Designing an antibody Fv against Dtur_1444

An arginine projecting from a short helix stood out in this site, a positive charge in a stretch otherwise rich in glutamate. The target was the putative regulatory protein Dtur_1444 from Dictyoglomus turgidum, and the binder was an antibody Fv. All structures and binding outcomes here were computed, and none came from an assay.

Target sequence: MKLINIGFGNMVVSSRIVAIISPDSAPIKRFLSDAKTRNELIDATYGRKTRAVLVLDSGHIVLSALHPETIAARIEGGDKEEESS

Starting design: VH: EVQLQESGPSLVKPSQTLSLTCSVTGDSVTSRTWSWIRKFPGNKLEYMGYIRRSGIIYYHPSLKSRISITRDTSKNQYYLQLNSVTTEDTATYYCARGLGYYWGQGTSVTVSS VL: DIVLTQSPATLSVTPGDSVSLSCRASQSDVEDLHWYQQKSHESPRLLIKYITESASGIPSRFSGSGSGTDFTLSINSVETEDFGMYFCQQQYGKIITFGGGTKLEIK

Folding the sequences together gives this model.
Amino acid sequence: MKLINIGFGNMVVSSRIVAIISPDSAPIKRFLSDAKTRNELIDATYGRKTRAVLVLDSGHIVLSALHPETIAARIEGGDKEEESS
Amino acid sequence: EVQLQESGPSLVKPSQTLSLTCSVTGDSVTSRTWSWIRKFPGNKLEYMGYIRRSGIIYYHPSLKSRISITRDTSKNQYYLQLNSVTTEDTATYYCARGLGYYWGQGTSVTVSS
Amino acid sequence: DIVLTQSPATLSVTPGDSVSLSCRASQSDVEDLHWYQQKSHESPRLLIKYITESASGIPSRFSGSGSGTDFTLSINSVETEDFGMYFCQQQYGKIITFGGGTKLEIK
């Protein structure tokens, strides 16, 4: 189990992330609106521009101000450091 | 243990295509992001691009018109092609796991008539 | 483009000295920063990832710090094996750039 920082000290368990999506399309905006009405939207942007949409295996959606590529690199970087177990 | 080994020509003529191979052992070319990075004379490093485990590719904008990164899963290798080279492409070329978390030995390439 | 300026370009020290290497970003939008060491005739190796995290197998005398535009690699009590080049690398989304390097050499 590896925690990754998704901005402002907020942490997500990396193995619980199903998808990392850019928020730049109309289908994604509807998806986020639907999640918000179900109280399944967690805004971790601290008011900054949303750059990444994290889909968790629980069905919750987490918004981050970090770029998807940065989050993906943090996940992969952690995997490399676990070789000795 | 993961090992990365670059191979290819050490001398390429201007206007030709530079083709390099990275042979990966101890890990799968489809399990990680894999990068190409070069170091110019004078110790300047340039990040050239990568291929993700999914096959999605990124190229540095300054190279976008000339660069190609591909992989062969059956050989566990990935490749760099750089078209229309000039003497300014003379450098040591490294393959790397991730964004540079683990580097190959590097291969020196000179572009000269 | 995010430019990383490393200073000094060359740092001459005696083994046992403690030193700090600077990496300054042209913009405060750096999302991650890493430090690499390259000794003569060797490939670069990762020292510090994500500003402060030591990579596996890196001696504790190496530490990283910083935020915003100012980042520092510290080496407490330099050993003879530490001489070589040091590079910082930043990430901001897809943008990945390296600093120009600091050469650590024996005085």
């Amino acid at each position: 189990m590896k925690l990754i920082n998704i901005g402002f000290g907020n942490m997500v368990v990396s193995s619980r992330i199903v998808a990392i999506i850019s928020p730049d399309s109309a289908p994604i905006k509807r998806f986020l609106s639907d999640a918000k009405t179900r109280n399944e939207l967690i805004d971790a942007t601290y008011g900054r521009k949303t750059r990444a949409v994290l889909v968790l295996d629980s069905g919750h959606i987490v918004l981050s101000a970090l770029h998807p590529e940065t989050i993906a690199a943090r996940i992969e970087g952690g995997d490399k450091e676990e070789e000795s177990s | 243990e993961v090992q990365l080994q670059e191979s290819g020509p050490s001398l390429v003529k201007p206007s030709q295509t530079l083709s390099l191979t990275c042979s990966v052992t101890g890990d799968s070319v489809t399990s990680r992001t894999w990068s190409w990075i070069r170091k110019f004379p004078g110790n300047k490093l340039e990040y050239m691009g990568y291929i993700r485990r999914s096959g999605i590719i990124y190229y540095h904008p300054s190279l976008k018109s000339r660069i190609s990164i591909t992989r062969d899963t059956s050989k566990n290798q990935y490749y760099l092609q750089l078209n229309s080279v000039t003497t300014e492409d003379t450098a040591t070329y490294y393959c790397a796991r991730g964004l540079g978390y683990y580097w190959g030995q590097g291969t020196s390439v000179t572009v000269s008539s | 483009d995010i430019v990383l300026t490393q200073s000094p370009a060359t740092l001459s020290v005696t083994p046992g000295d403690s030193v700090s290497l600077s990496c300054r970003a042209s913009q405060s939008d750096v999302e991650d920063l890493h430090w690499y060491q390259q000794k003569s005739h060797e490939s670069p190796r990762l020292l510090i990832k994500y500003i402060t995290e030591s990579a596996s197998g890196i001696p504790s005398r190496f530490s990283g710090s910083g935020s915003g535009t100012d980042f520092t690699l510290s080496i407490n009590s330099v050993e003879t094996e530490d001489f070589g080049m040091y590079f910082c690398q930043q990430q901001y989304g897809k943008i990945i750039t390296f600093g120009g390097g600091t050469k650590l050499e024996i005085k």

Numbering is sequential along each chain and follows no antibody scheme. Binder residues are marked VH or VL, and unmarked residues belong to the target.

In the starting model, that arginine, R74, formed a salt bridge with VL D32 and lay against VL Y50. VL E31 hydrogen-bonded to H67 and T70, while VH T33 held E76 farther along the helix. Beyond the helix ran an acidic tail that included D79, E81, E82 and E83. Each round mutated the best design so far.

1. Consider VH R52W, which tended to improve predicted binding. The arginine in CDR-H2 had only grazed E69, whereas tryptophan rested against both E69 and A72. The pose shifted: VH R32 and VH R97 gained contact with E82, while VL K49 and VL K94 lost salt bridges to E81 and E69, respectively. Alanine leaves a helix surface open to a broad ring, which probably served better here than a poorly engaged charge. The mutation was carried forward.

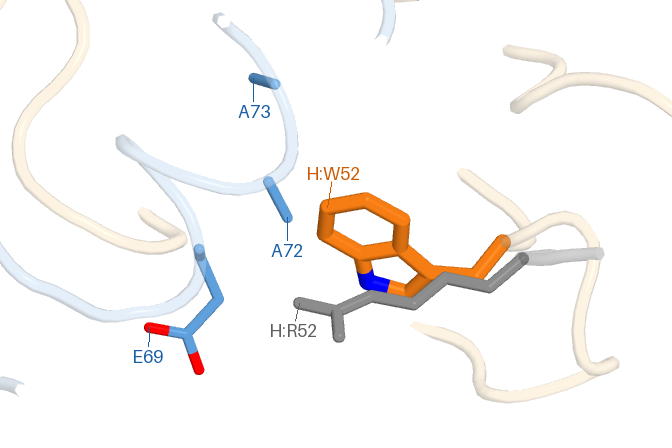
VH R52W beside E69, A72 and A73, with the old side chain in gray, the new one in orange and target residues in blue. Throughout, dashed lines are the polar contacts of just the one model drawn; the description keeps to bonds found in a majority of the models.

2. What was modeled in this round was VH T33N + VL E31S, and it appeared to impair binding severely. VH T33 had hydrogen-bonded to E76 through both side chain and backbone, and VL E31 had engaged L66, H67, T70 and R74. The variant could not be placed reliably, so its contacts were unknown. Serine may have been too short to reach the glutamate's partners, but either mutation could have caused the loss. Neither was kept.

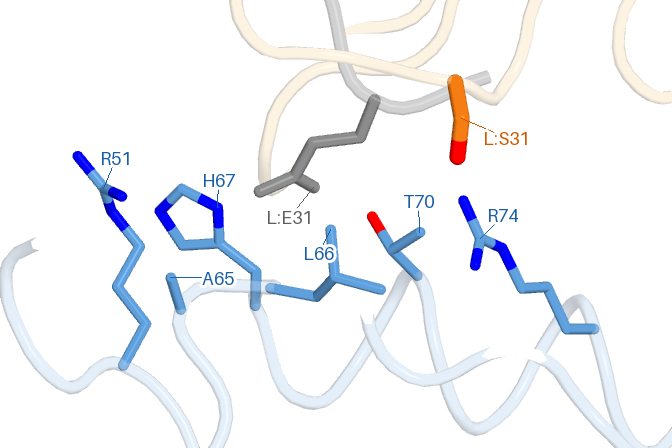
VL E31S, laid onto the earlier design's pose, near L66, H67, T70 and R74.

3. Status of VH Y102N: predicted affinity stayed near that of the best design so far. This CDR-H3 tyrosine had merely brushed E82, and asparagine made no lasting contact. VH R32 and VH R97 also lost contacts with E82, which suggested that this part of the tail contributed little. With no gain from the change, tyrosine stayed.

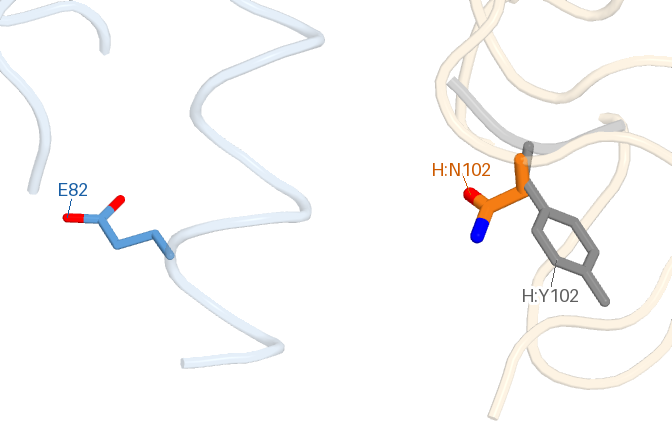
VH Y102N and target residue E82.

4. Consider VH R32Y + VL E31I, which worsened predicted binding sharply. VH R32 in CDR-H1 had formed salt bridges with D79, E81 and E82, and tyrosine had no charge to replace them. Likewise, isoleucine could not supply the side-chain hydrogen bonds of VL E31 to H67 and T70. No dependable pose emerged, and the pair was discarded. Both replacements of VL E31 had now fared badly, though always alongside another mutation.

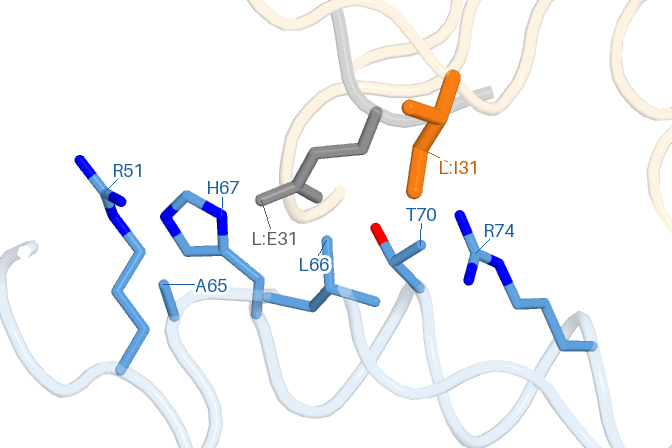
VL E31I, superimposed on the earlier design's pose, near L66, H67, T70 and R74.

5. The mutation modeled here was VH R97W, and it appeared to leave binding essentially unaffected. At the base of CDR-H3, arginine had paired with E82 and hydrogen-bonded to the backbone of E81. Tryptophan lay against D79 instead. As the pose shifted, VH R32 and VH Y101 lost contacts with E82, and VH R32 found the backbone of E76. The new interactions seemed to offset the old, and the mutation was not adopted.

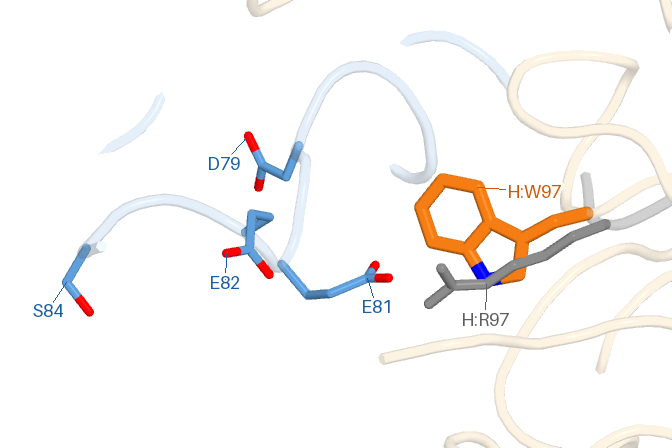
VH R97W with D79, E81, E82 and S84.

6. Status of VL D32W: predicted affinity fell far below that of the best design so far. The CDR-L1 aspartate had nestled against R74 and formed a salt bridge with it. With tryptophan, the model gave no trustworthy arrangement of the complex. Lost charge pairing, added bulk or both were plausible causes, and aspartate was retained.

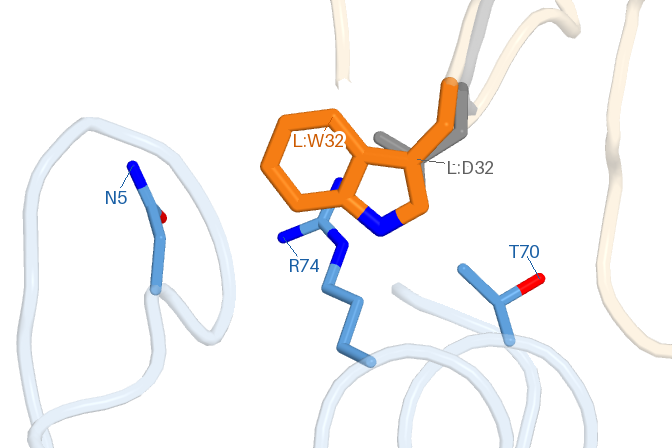
VL D32W, placed on the earlier design's pose, with N5, T70 and R74.

7. Consider VL K49Y, which tended to worsen computed binding. This framework lysine had formed a salt bridge with E83 and a hydrogen bond to the backbone of G77, whereas tyrosine only leaned on E81. VH R32 switched from E82 to E83, and VH R97 came near the like-charged K80. Since round 3 had shed E82 contacts harmlessly, the missing lysine interactions or the new repulsion seemed likelier explanations. The lysine stayed.

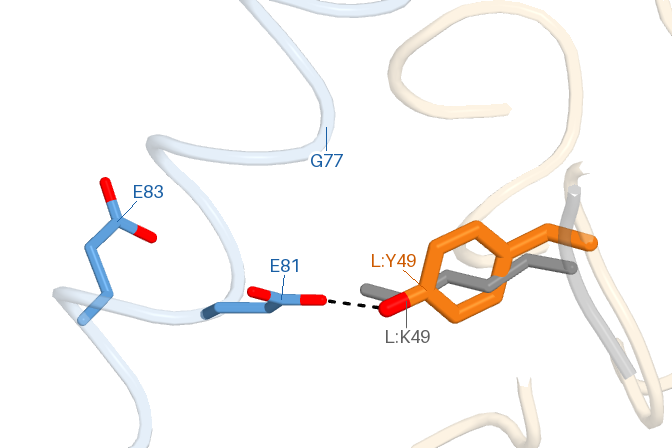
VL K49Y near G77, E81 and E83.

8. What was modeled next was VH S31D + VL Q91R, and it appeared to enhance binding. Neither serine nor aspartate at VH position 31 touched the target consistently. In CDR-L3, glutamine had contacted T70, and the longer arginine extended across both T70 and A73. Its visible contribution was therefore packing along the helix, with no salt bridge. Elsewhere, VH Y50 gained a hydrogen bond to E69 and VH W52 reached E76, while VH T33 lost its backbone bond to E76. Both mutations were carried forward, although this round could not divide the credit.

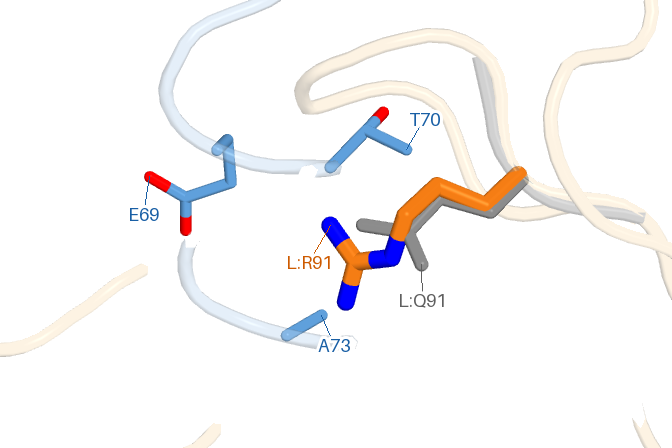
VL Q91R beside E69, T70 and A73.

9. Status of VH G98A: predicted affinity improved over the best design so far. The CDR-H3 glycine had skimmed E81 and alanine scarcely met E76, so direct contact did not explain the gain. VH T33 recovered its backbone bond to E76 and VH Y102 settled against E82, while the new VH Y50 and VH W52 contacts from round 8 disappeared. Alanine restricts backbone motion and may have steadied the loop. It was kept.

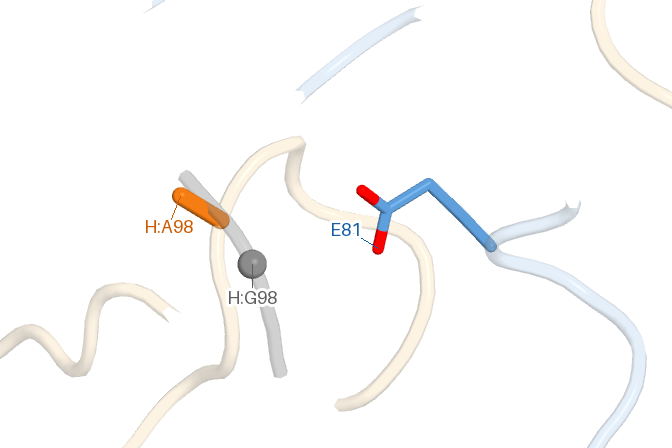
VH G98A and target residue E81.

10. Consider VL G93R, which greatly worsened predicted binding. The backbone of this CDR-L3 glycine had hydrogen-bonded to T70, and the arginine variant yielded no reliable pose. Glycine permits close approach and unusual backbone angles, either of which a large side chain could have prevented. Glycine remained.

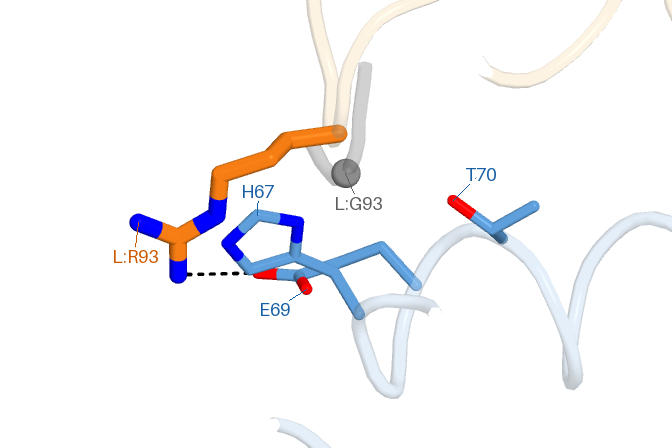
VL G93R, overlaid on the earlier design's pose, with H67, E69 and T70.

11. The pair modeled in this case was VH Y102D + VL Y92R, and it appeared to leave binding about the same. VH Y102 had hydrogen-bonded to the backbones of E82 and E83, whereas aspartate had no stable partner. In CDR-L3, arginine preserved the tyrosine's packing against H67 but replaced a hydrogen bond to R51 with a nearby like charge. The contacts did not explain why these changes cost so little. Neither was adopted.

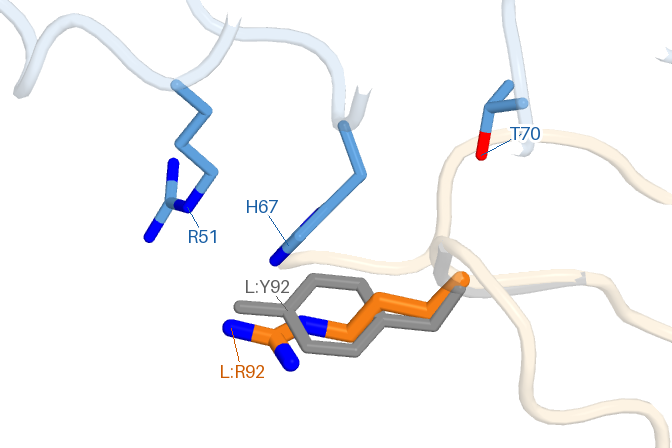
VL Y92R near R51, H67 and T70.

12. Status of VL R91Q: computed affinity dropped steeply from the best design so far. The restored glutamine still touched T70 and added a hydrogen bond to the backbone of E69, but it no longer covered A73. This reversion isolated one mutation from round 8 and showed that the arginine mattered, at least with VH D31 and VH A98 present. Its reach, and perhaps its charge near an acidic surface, could have accounted for that. Arginine was retained.

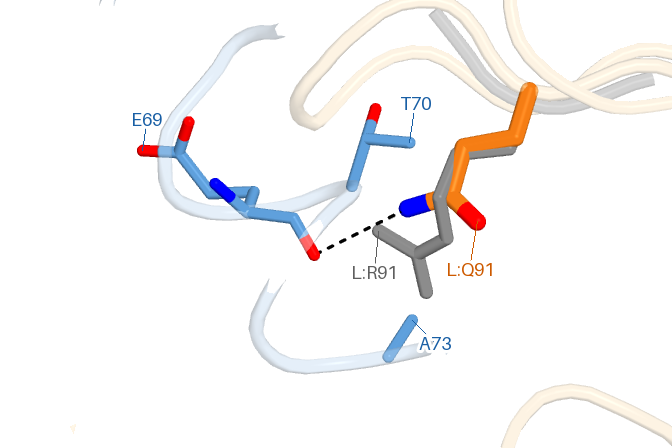
VL R91Q beside E69, T70 and A73.

13. Consider VH Y101N, which tended to leave predicted binding alone. The CDR-H3 ring had rested on E81 and E82, while asparagine made no persistent contact, and VH Y102 also lost its packing against E82. Aromatic contacts with the tail again seemed dispensable, possibly because such a charged segment is mobile. The design was left unchanged.

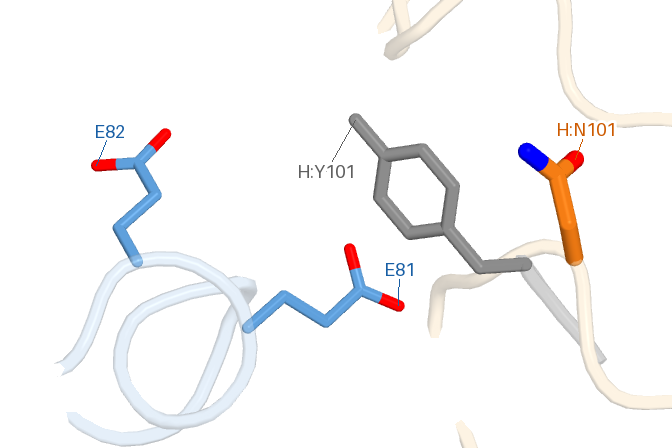
VH Y101N with E81 and E82.

14. What was modeled here was VH W52L + VH L99F, and it appeared to impair binding. Tryptophan had spanned E69, A72 and A73, and the smaller leucine held none of them steadily. In CDR-H3, phenylalanine reached A73 where the original leucine had made no regular contact, and the pose shifted. The new ring probably failed to make up for the lost one, though their effects were not separated. The pair was dropped.

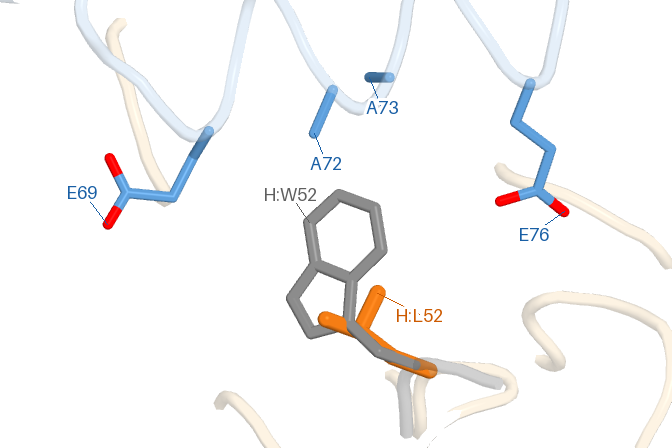
VH W52L near E69, A72, A73 and E76.

15. Status of VH W52Y + VL K94H: predicted affinity was much diminished versus the best design so far. Although aromatic, tyrosine did not maintain the tryptophan's contacts with E69, A72 and A73. Histidine in CDR-L3 lay against E69 as lysine had, but would carry less positive charge. The contacts pointed toward the loss of tryptophan without excluding a cost from histidine. Neither mutation was kept.

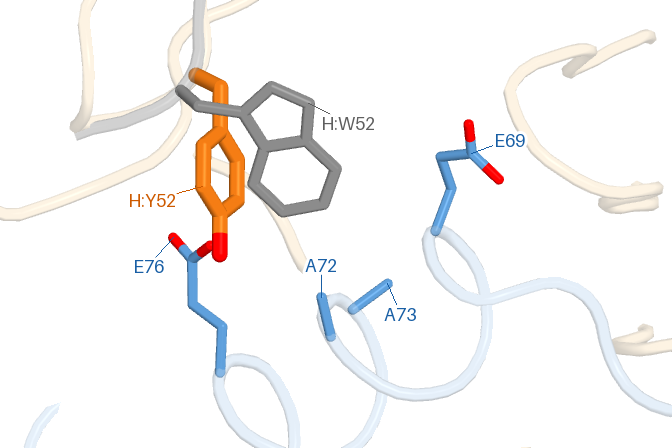
VH W52Y near E69, A72, A73 and E76.

The best design overall came from round 9 and carried VH S31D + VH R52W + VH G98A + VL Q91R. It was predicted to bind far better than the starting design, and its interface was modeled with confidence.

Final design: VH: EVQLQESGPSLVKPSQTLSLTCSVTGDSVTDRTWSWIRKFPGNKLEYMGYIWRSGIIYYHPSLKSRISITRDTSKNQYYLQLNSVTTEDTATYYCARALGYYWGQGTSVTVSS VL: DIVLTQSPATLSVTPGDSVSLSCRASQSDVEDLHWYQQKSHESPRLLIKYITESASGIPSRFSGSGSGTDFTLSINSVETEDFGMYFCQQRYGKIITFGGGTKLEIK

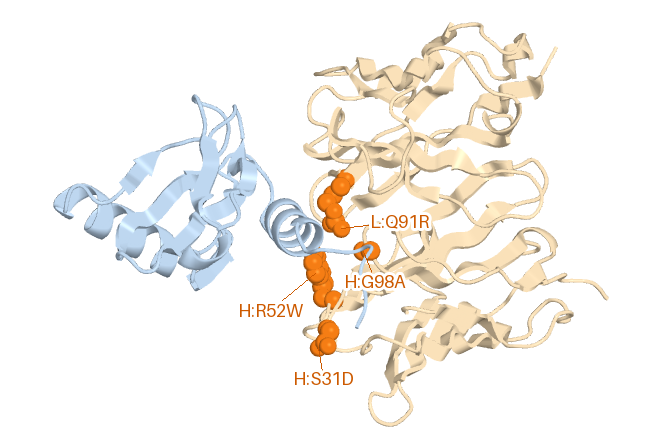
The whole final complex, with the target in pale blue, the binder in pale orange and the side chains that differ from the start as orange spheres.

The predictions favored close coverage of the helix from E69 to E76: a broad tryptophan at VH 52 over E69, A72 and A73, and a long arginine at VL 91 over T70 and A73. They also favored aspartate at VL 32 to pair with R74, glycine at VL 93 beside T70, and alanine over glycine at VH 98. VL E31, VH T33 and VH R32 appeared worth preserving for their hydrogen bonds and salt bridges, although that evidence came only from paired mutations. VH S31D had no demonstrated benefit of its own.

Near the acidic tail, lysine was preferred to tyrosine at VL 49, but VH 97, VH 101 and VH 102 tolerated the replacements tried, so a visible contact was not always a valuable one. The changes to avoid, according to the predictions, were bulky side chains at VL 32 or VL 93, smaller ones at VH 52 or VL 91, and removal of the polar groups holding H67, T70, R74 and E76.